# Interface review of a minibinder for dihydrofolate reductase

Target, dihydrofolate reductase from Buchnera aphidicola subsp. Schizaphis graminum: MKISLISAISNNLVIGHNNKIPWYLPEDLKWFKKNTIHKDIIMGRLTWESILNHPLPMRKNIVISHKEIIHKDVIWANSISKALLSTTYDKEIMVIGGSKIYKQMLFYATKLYLTHVDFNGIGDTYFPQYKSCKFWKTIFRKQHFKDKNNPYNFCFEILSR

Starting minibinder, 88 residues: MSEREEMLKDMLEAIRKIKKKFRGREIPFNNAMHAIFYQMVDDGFPELSRGVPELDDLYQATKDDEELFRVIMKQIDKFEKYLEDELS

Modelled complex:
């Protein structure tokens, strides 16, 4: 079973503020799609609500929530264990958020797909502290400089353990 | 109905929901643009990737929130029309 977390994070691990995503980076959204499409995705209720209760196409959508999610194209799970039982054998499982689900699933993760956004603003929602683990090794890194469509510098990184 | 047609219908439904919420001022523009992009399929929509407005450039050029709102509404309408055209 291959569990990965994918997130864009600020210099201070911010992923959100007052339910607002602090940036719009089309190139990061292309990265997200490339690395999640045709895979199983796991998300919490707040992330499900942030995509307006509509599943992401061409992916198996698994939503972890205490309250039942009723949607024909979504698998509801009331626990991490139930979510993992719903995953496809031999597929990479992509955890797409939010903060609580990242924290709970970091222990199981063997890869992190991180976008390091050069953003220093205030947030109230965070990606978990992962750097305490010495065994993360960078296996991919690519810098993207600010441009007309992407208003911040950012760096893609894949960590493996 | 083909898998592609079903996918495009689902995307159109999602875009119309996003449009309704954004028109009603229920979600910020960053969140609306993320929601739209999450519904896009890689191989189908290169024009929309190029057609996404330079929101930072526009925002720098105007401090008028209503002008920014109209620009974003126009982008949502453009994506909606693209999906409608693909289904017709």
């Amino acid at each position: 079973m291959k569990i990965s977390l994918i997130s864009a994070i600020s210099n201070n691990l911010v992923i959100g503020h007052n339910n607002k995503i602090p940036w719009y980076l089309p190139e990061d959204l292309k990265w997200f799609k490339k690395n999640t499409i045709h895979k199983d995705i796991i998300m919490g209720r707040l992330t499900w609500e942030s995509i307006l209760n509509h599943p992401l196409p061409m992916r198996k959508n698994i939503v972890i929530s205490h309250k039942e999610i009723i949607h024909k194209d979504v698998i509801w799970a009331n626990s991490i264990s139930k979510a993992l039982l719903s995953t496809t054998y031999d597929k990479e499982i992509m955890v797409i958020g939010g903060s609580k689900i990242y924290k709970q699933m970091l222990f199981y993760a063997t890869k992190l797909y991180l976008t390091h956004v050069d953003f220093n603003g205030i947030g109230d929602t965070y990606f978990p502290q992962y750097k305490s683990c010495k065994f993360w090794k960078t296996i991919f890194r690519k810098q993207h400089f600010k441009d007309k469509n992407n208003p911040y510098n950012f760096c893609f990184e894949i960590l493996s353990r | 109905m083909s898998e592609r047609e079903e996918m495009l219908k689902d995307m159109l439904e999602a875009i119309r929901k996003i449009k309704k919420k954004f028109r009603g001022r229920e979600i910020p523009f960053n969140n609306a643009m993320h929601a739209i992009f999450y519904q896009m399929v890689d191989d189908g929509f290169p024009e929309l990737s190029r057609g996404v407005p330079e929101l930072d450039d526009l925002y720098q050029a105007t401090k008028d929130d209503e002008e920014l709102f109209r620009v974003i509404m126009k982008q949502i309408d453009k994506f909606e029309k693209y999906l409608e055209d693909e289904l017709s």

The site combined target loops around I21, Y24 and L52 with a helical surface bearing L29, F32 and K33. Binder helix 2 ran across it, with H34, F37 and Y38 gathered around target L29, while helix 1 lay against target L52, H54 and M58. All structures and effects on binding described here were computed, and none was tested experimentally.

Each design was made from the best one so far, called the baseline, and compared with it. All swaps were in the binder.

## Helix 2 and the following loop

The swap of V to D at position 41 was predicted to be neutral and was not kept. Valine in this loop had rested against target P57 and M58, whereas aspartate retained only M58. New polar contacts from helix 1 may have offset the lost packing.

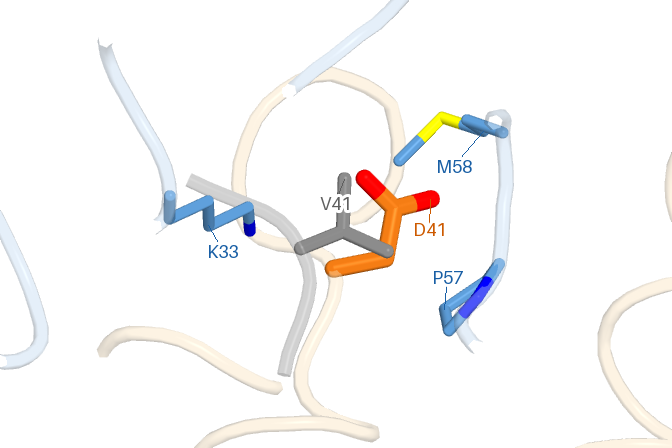
V to D at position 41 near target K33, P57 and M58, with the old side chain gray, the new one orange and target residues blue. Here and below, any dashes link polar atoms that lie close in one sampled model; the text follows the consensus of the predictions, so the two can differ.

With N to H at position 31 and V to Y at position 41, predicted affinity was far lower. Binder N31, in helix 2, had hydrogen-bonded to the backbone of target N19 and I21. The new complex could not be modelled reliably, and neither swap could be singled out.

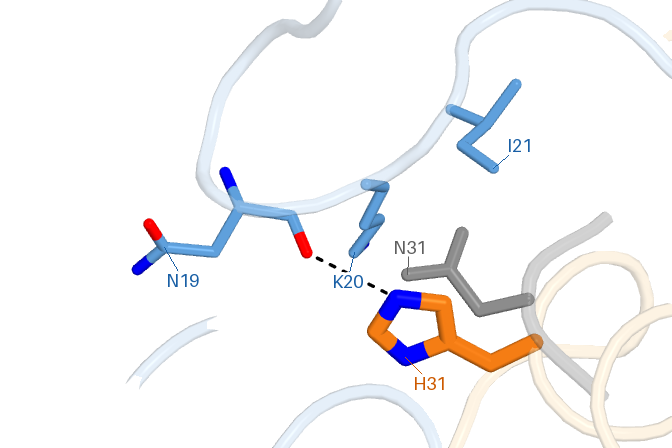
N to H at position 31, with target N19, K20 and I21.

Combining A to W at position 35 with Q to Y at position 39 made the modelled interaction much weaker. Both original helix 2 residues had only grazed the target loop from L52 to P57. Large rings may have crowded it, but the binder's placement was uncertain.

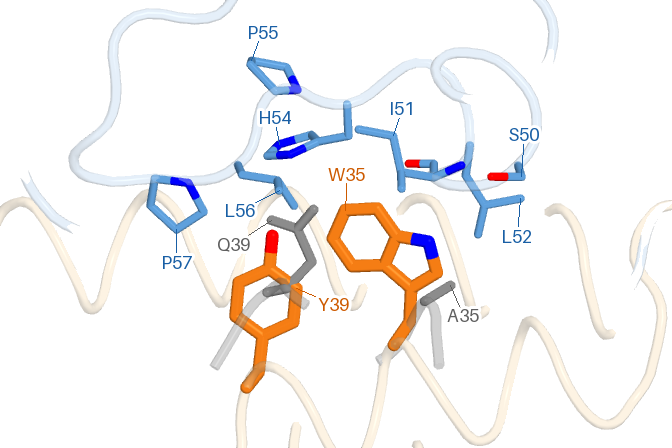
A to W at position 35 and Q to Y at position 39, with target L52, H54 and P57.

On its own, Q to S at position 39 was far inferior by the score and gave no dependable pose. The glutamine's light contact with target H54 through P57 did not explain so large a loss.

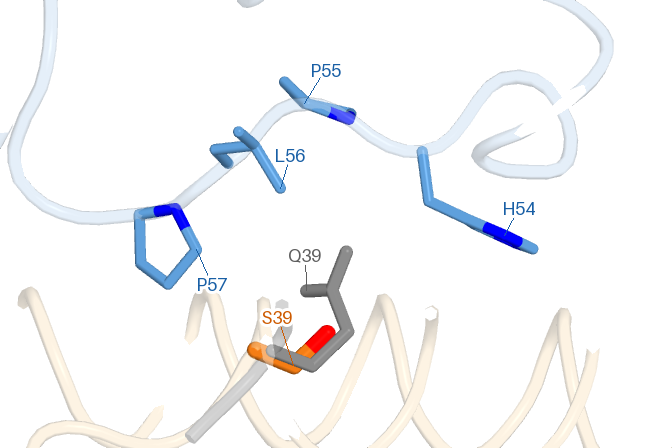
Q to S at position 39, with target H54 through P57.

The pairing of N to H at position 31 and F to S at position 37 was predicted to be strongly deleterious. Binder F37 had covered target P26, L29 and K30, a surface serine could hardly span. With the pose unresolved and N31 also replaced, the cause remained open.

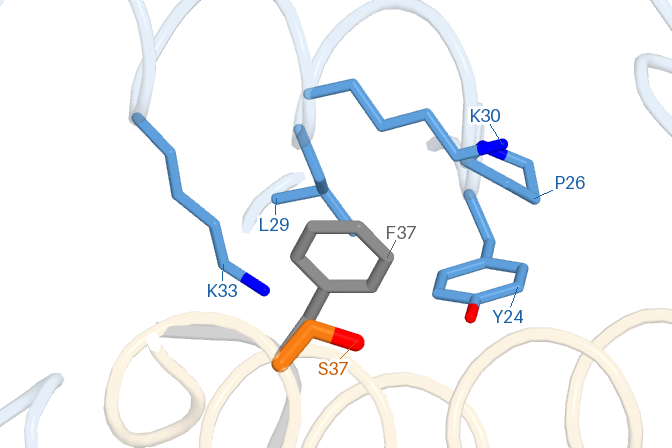
F to S at position 37, with target P26, L29 and K30.

Predicted affinity was also far lower for N to Y at position 31 with F to Y at position 37. One swap replaced a compact amide bonded to the target backbone, and the other added a hydroxyl to a packed ring. Either could have disturbed the fit, and no trustworthy placement emerged.

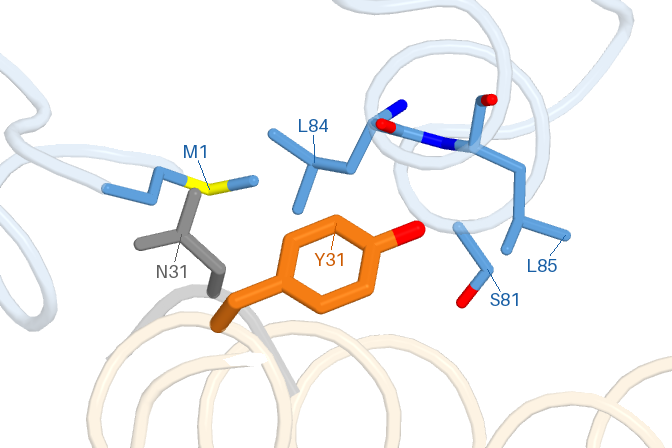
N to Y at position 31, with the old binder laid onto the new pose and target M1, S81, L84 and L85 drawn.

A design with V to D at position 41 and Q to F at position 60 was slightly superior by the score and became the baseline. Binder D41 traded valine's packing for a salt bridge to target K33, and binder Q39 gained a hydrogen bond to target H54. Since aspartate alone had been neutral, F60 in helix 3 probably contributed, although it made no persistent target contact.

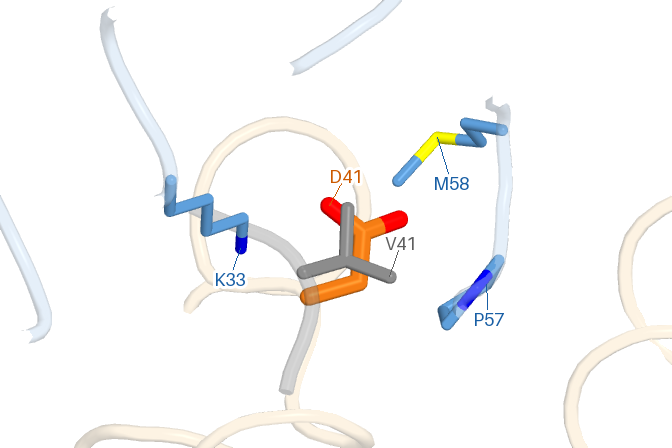
V to D at position 41, with target K33, P57 and M58.

The modelled interaction got weaker with N to H at position 31 and G to N at position 44. The loop glycine had no lasting target contact, though it may have allowed a useful turn. An unreliable pose left that possibility inseparable from the loss of binder N31.

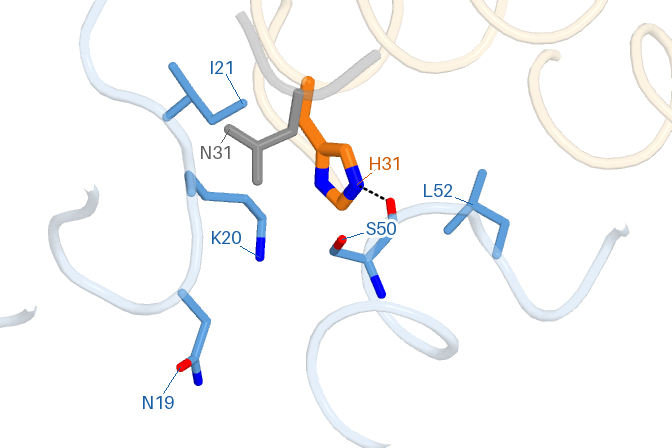
N to H at position 31, with target N19, I21 and S50.

Together, N to H at position 31 and A to L at position 35 lowered predicted affinity. Histidine bonded to the backbone of target S50 instead of N19 and I21. Leucine reached target I51 and L52, but binder I18 and I27 lost their hold on L52, suggesting that new packing had displaced old.

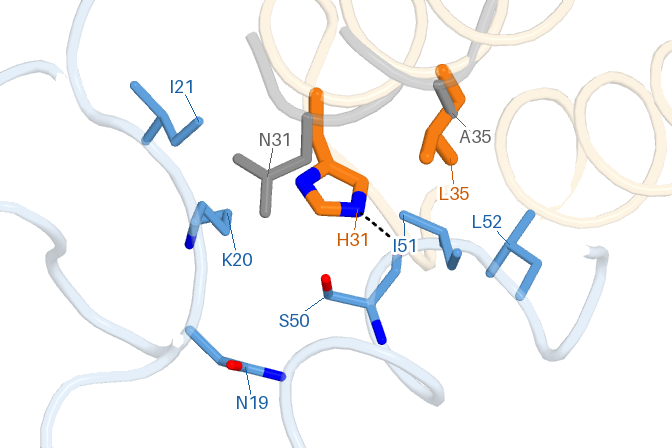
N to H at position 31 and A to L at position 35, with target I21, S50, I51 and L52.

Changing D to G at position 41 was predicted to be slightly beneficial and was carried forward. The salt bridge to target K33 disappeared, as did the bond from binder Q39 to target H54. These losses did not explain the gain, which may have come from glycine's backbone freedom.

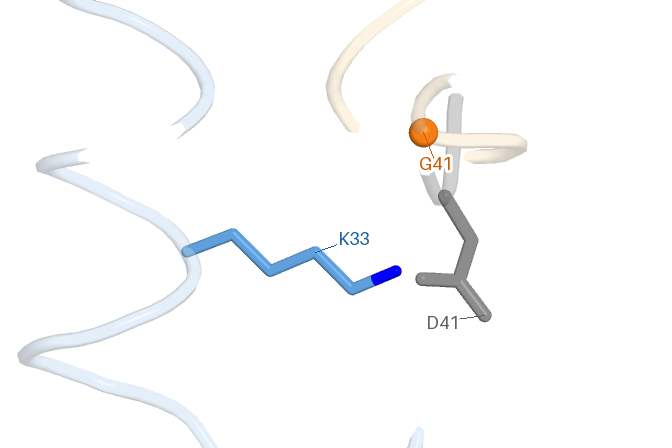
D to G at position 41, with target K33 and the old binder laid onto the new pose.

## The faces toward target Y24 and H54

With F to T at position 37, the modelled interaction got much stronger, setting a new baseline. Threonine gave up the ring's contacts with target P26 and K30, kept L29 and hydrogen-bonded to Y24. Binder D56 also gained a bond to that tyrosine. A small polar side chain apparently suited this edge, perhaps also by making room for helix 3.

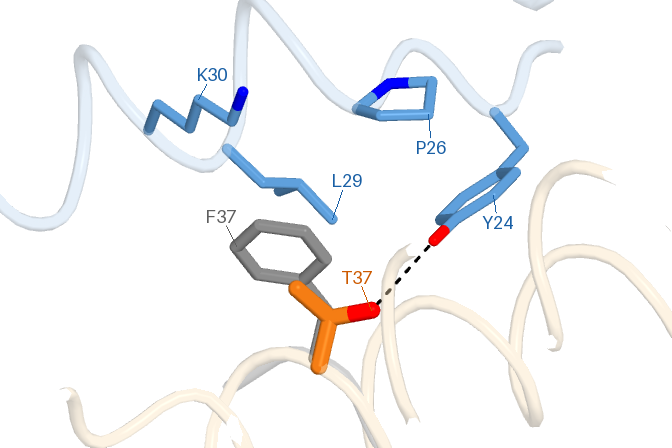
F to T at position 37, with target Y24, P26, L29 and K30.

In helix 1, K to Y at position 17 was far inferior by the score. Lysine had bonded to the backbone of target N53 while lying against H54. A rigid ring probably could not do both, though the resulting pose was too uncertain to tell.

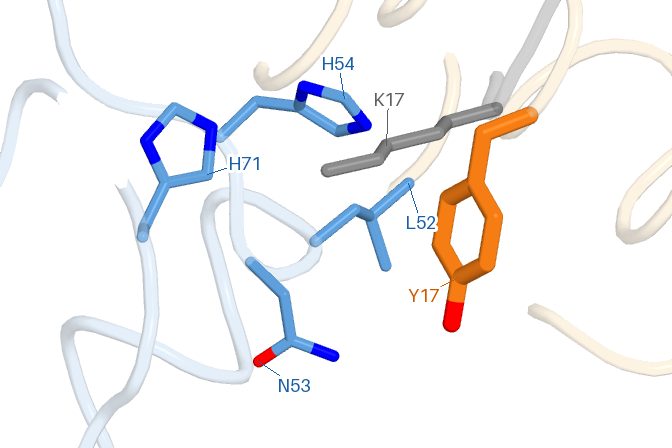
K to Y at position 17, with target L52, N53 and H54.

Predicted affinity fell sharply after H to R at position 34 and A to L at position 35. Arginine kept histidine's contacts with target I21 and L29 but left Y24 and bonded to the S50 backbone. Leucine again met target I51 and L52 as binder I18 lost L52, and binder N31 lost its bond to target N19. Either swap could have unsettled the interface.

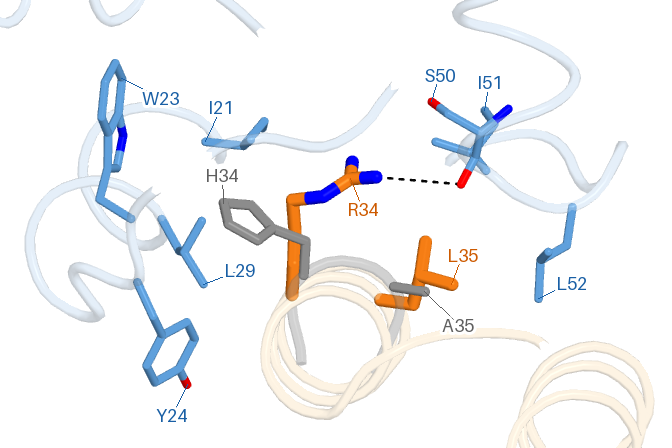
H to R at position 34 and A to L at position 35, with target Y24, L29, S50 and L52.

Introducing M to W at position 33 and H to F at position 34 was predicted to be highly deleterious. Both original residues had leaned on target Y24. Added bulk or the loss of histidine's polar ring may have mattered, but the binder could not be placed with confidence.

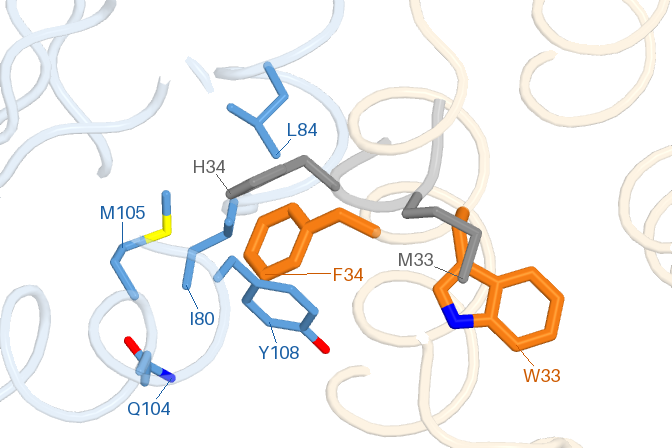
M to W at position 33 and H to F at position 34, with the old binder laid onto the new pose and target I80, L84, M105 and Y108 drawn.

## The ends of helix 2 and the flanking helices

The combination of N to H at position 31 and G to D at position 41 gave slightly higher predicted affinity, and both swaps were kept. Histidine exchanged asparagine's bonds for one to the target S50 backbone and nestled against K20 and S50. Binder H34 gained a bond to the backbone of target W23, while D41 preserved glycine's backbone bond to target K33. Earlier H31 designs, all inferior, had lacked T37 and carried other swaps, so histidine's value may have depended on its surroundings.

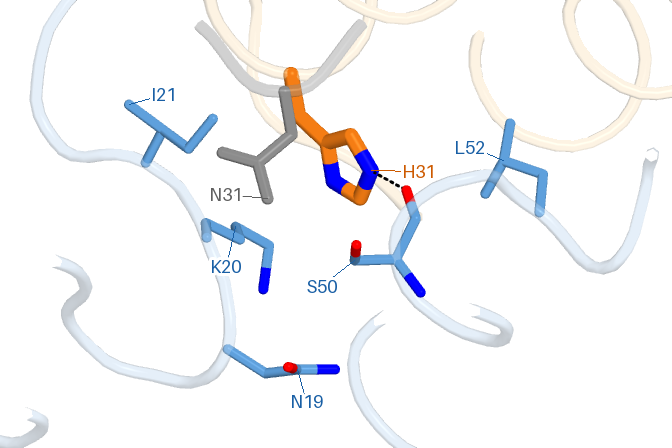
N to H at position 31, with target N19, K20, I21 and S50.

Swapping H to D at position 31 and F to N at position 60 greatly weakened the modelled interaction. Aspartate kept target K20 but lost S50. Binder F60 had by now settled against target Y24, P26, N149 and P151, whereas asparagine engaged only K148. The bond from binder T37 to target Y24 also vanished. Either ring, or both, may have helped seat the binder.

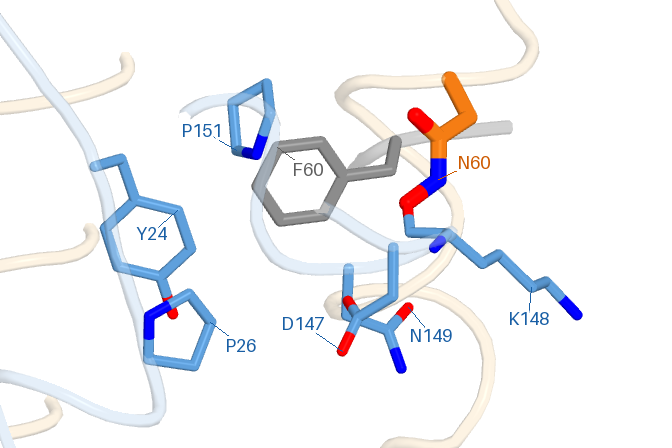
F to N at position 60, with target Y24, P26, K148 and P151.

A design carrying M to K at position 11 and P to E at position 53 was superior by the score and was retained. Neither original residue had steadily touched the target. K11 in helix 1 only brushed target P57, and E53 in helix 3 formed no lasting contact. Elsewhere, binder D10 gained packing against target H54, and binder D41 a salt bridge to target K33. The benefit was probably indirect, perhaps from removing a helical proline, but neither swap was tested alone.

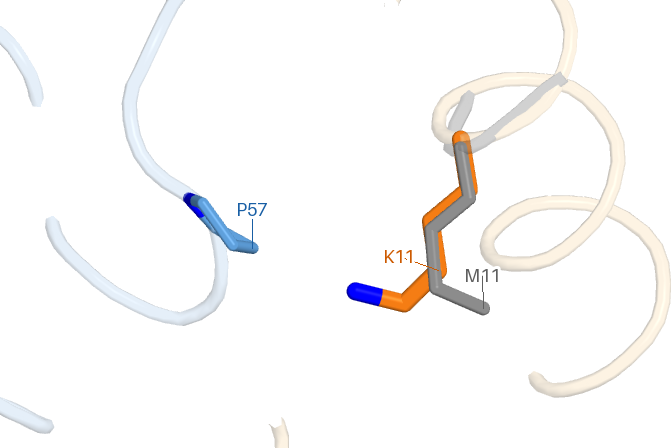
M to K at position 11, with target P57.

## The whole interface

That design was the best overall, far superior to the start by the score and with a confidently predicted interface. It differed from the start by K11, H31, T37, D41, E53 and F60.

Final sequence: MSEREEMLKDKLEAIRKIKKKFRGREIPFNHAMHAITYQMDDDGFPELSRGVEELDDLYFATKDDEELFRVIMKQIDKFEKYLEDELS

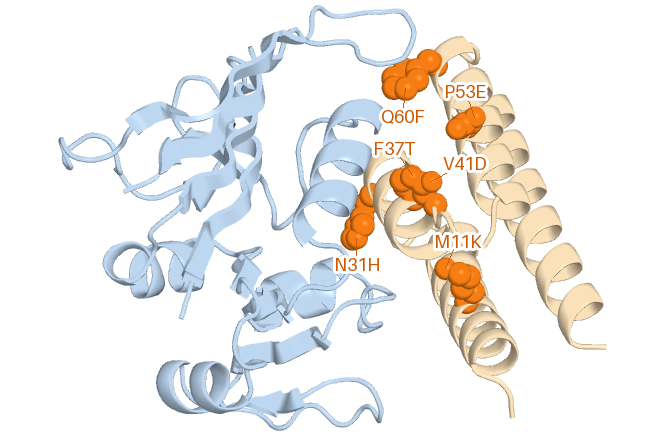
The final complex, with the target pale blue, the binder pale orange and side chains that differ from the start as orange spheres.

The predictions favored a binder anchored by helix 2, with H34 against target I21, Y24 and L29, and Y38 against the hydrophobic patch of target L29, F32, I51 and L56. The clearest preference was for small, hydrogen-bonding threonine over phenylalanine at position 37, with binder D56 and aromatic F60 joining it around target Y24. Long polar side chains, binder K17 and Q39, suited the exposed backbone of target N53 and P55. Position 31 took asparagine or, in the later setting, histidine, each bonding to target backbone. Position 41 was more tolerant, with aspartate able to pair with target K33.

The predictions argued against tyrosine at binder position 17 and serine at 39. On the less certain evidence of paired swaps, they also discouraged enlarging A35, replacing H34 or giving up the ring at position 60.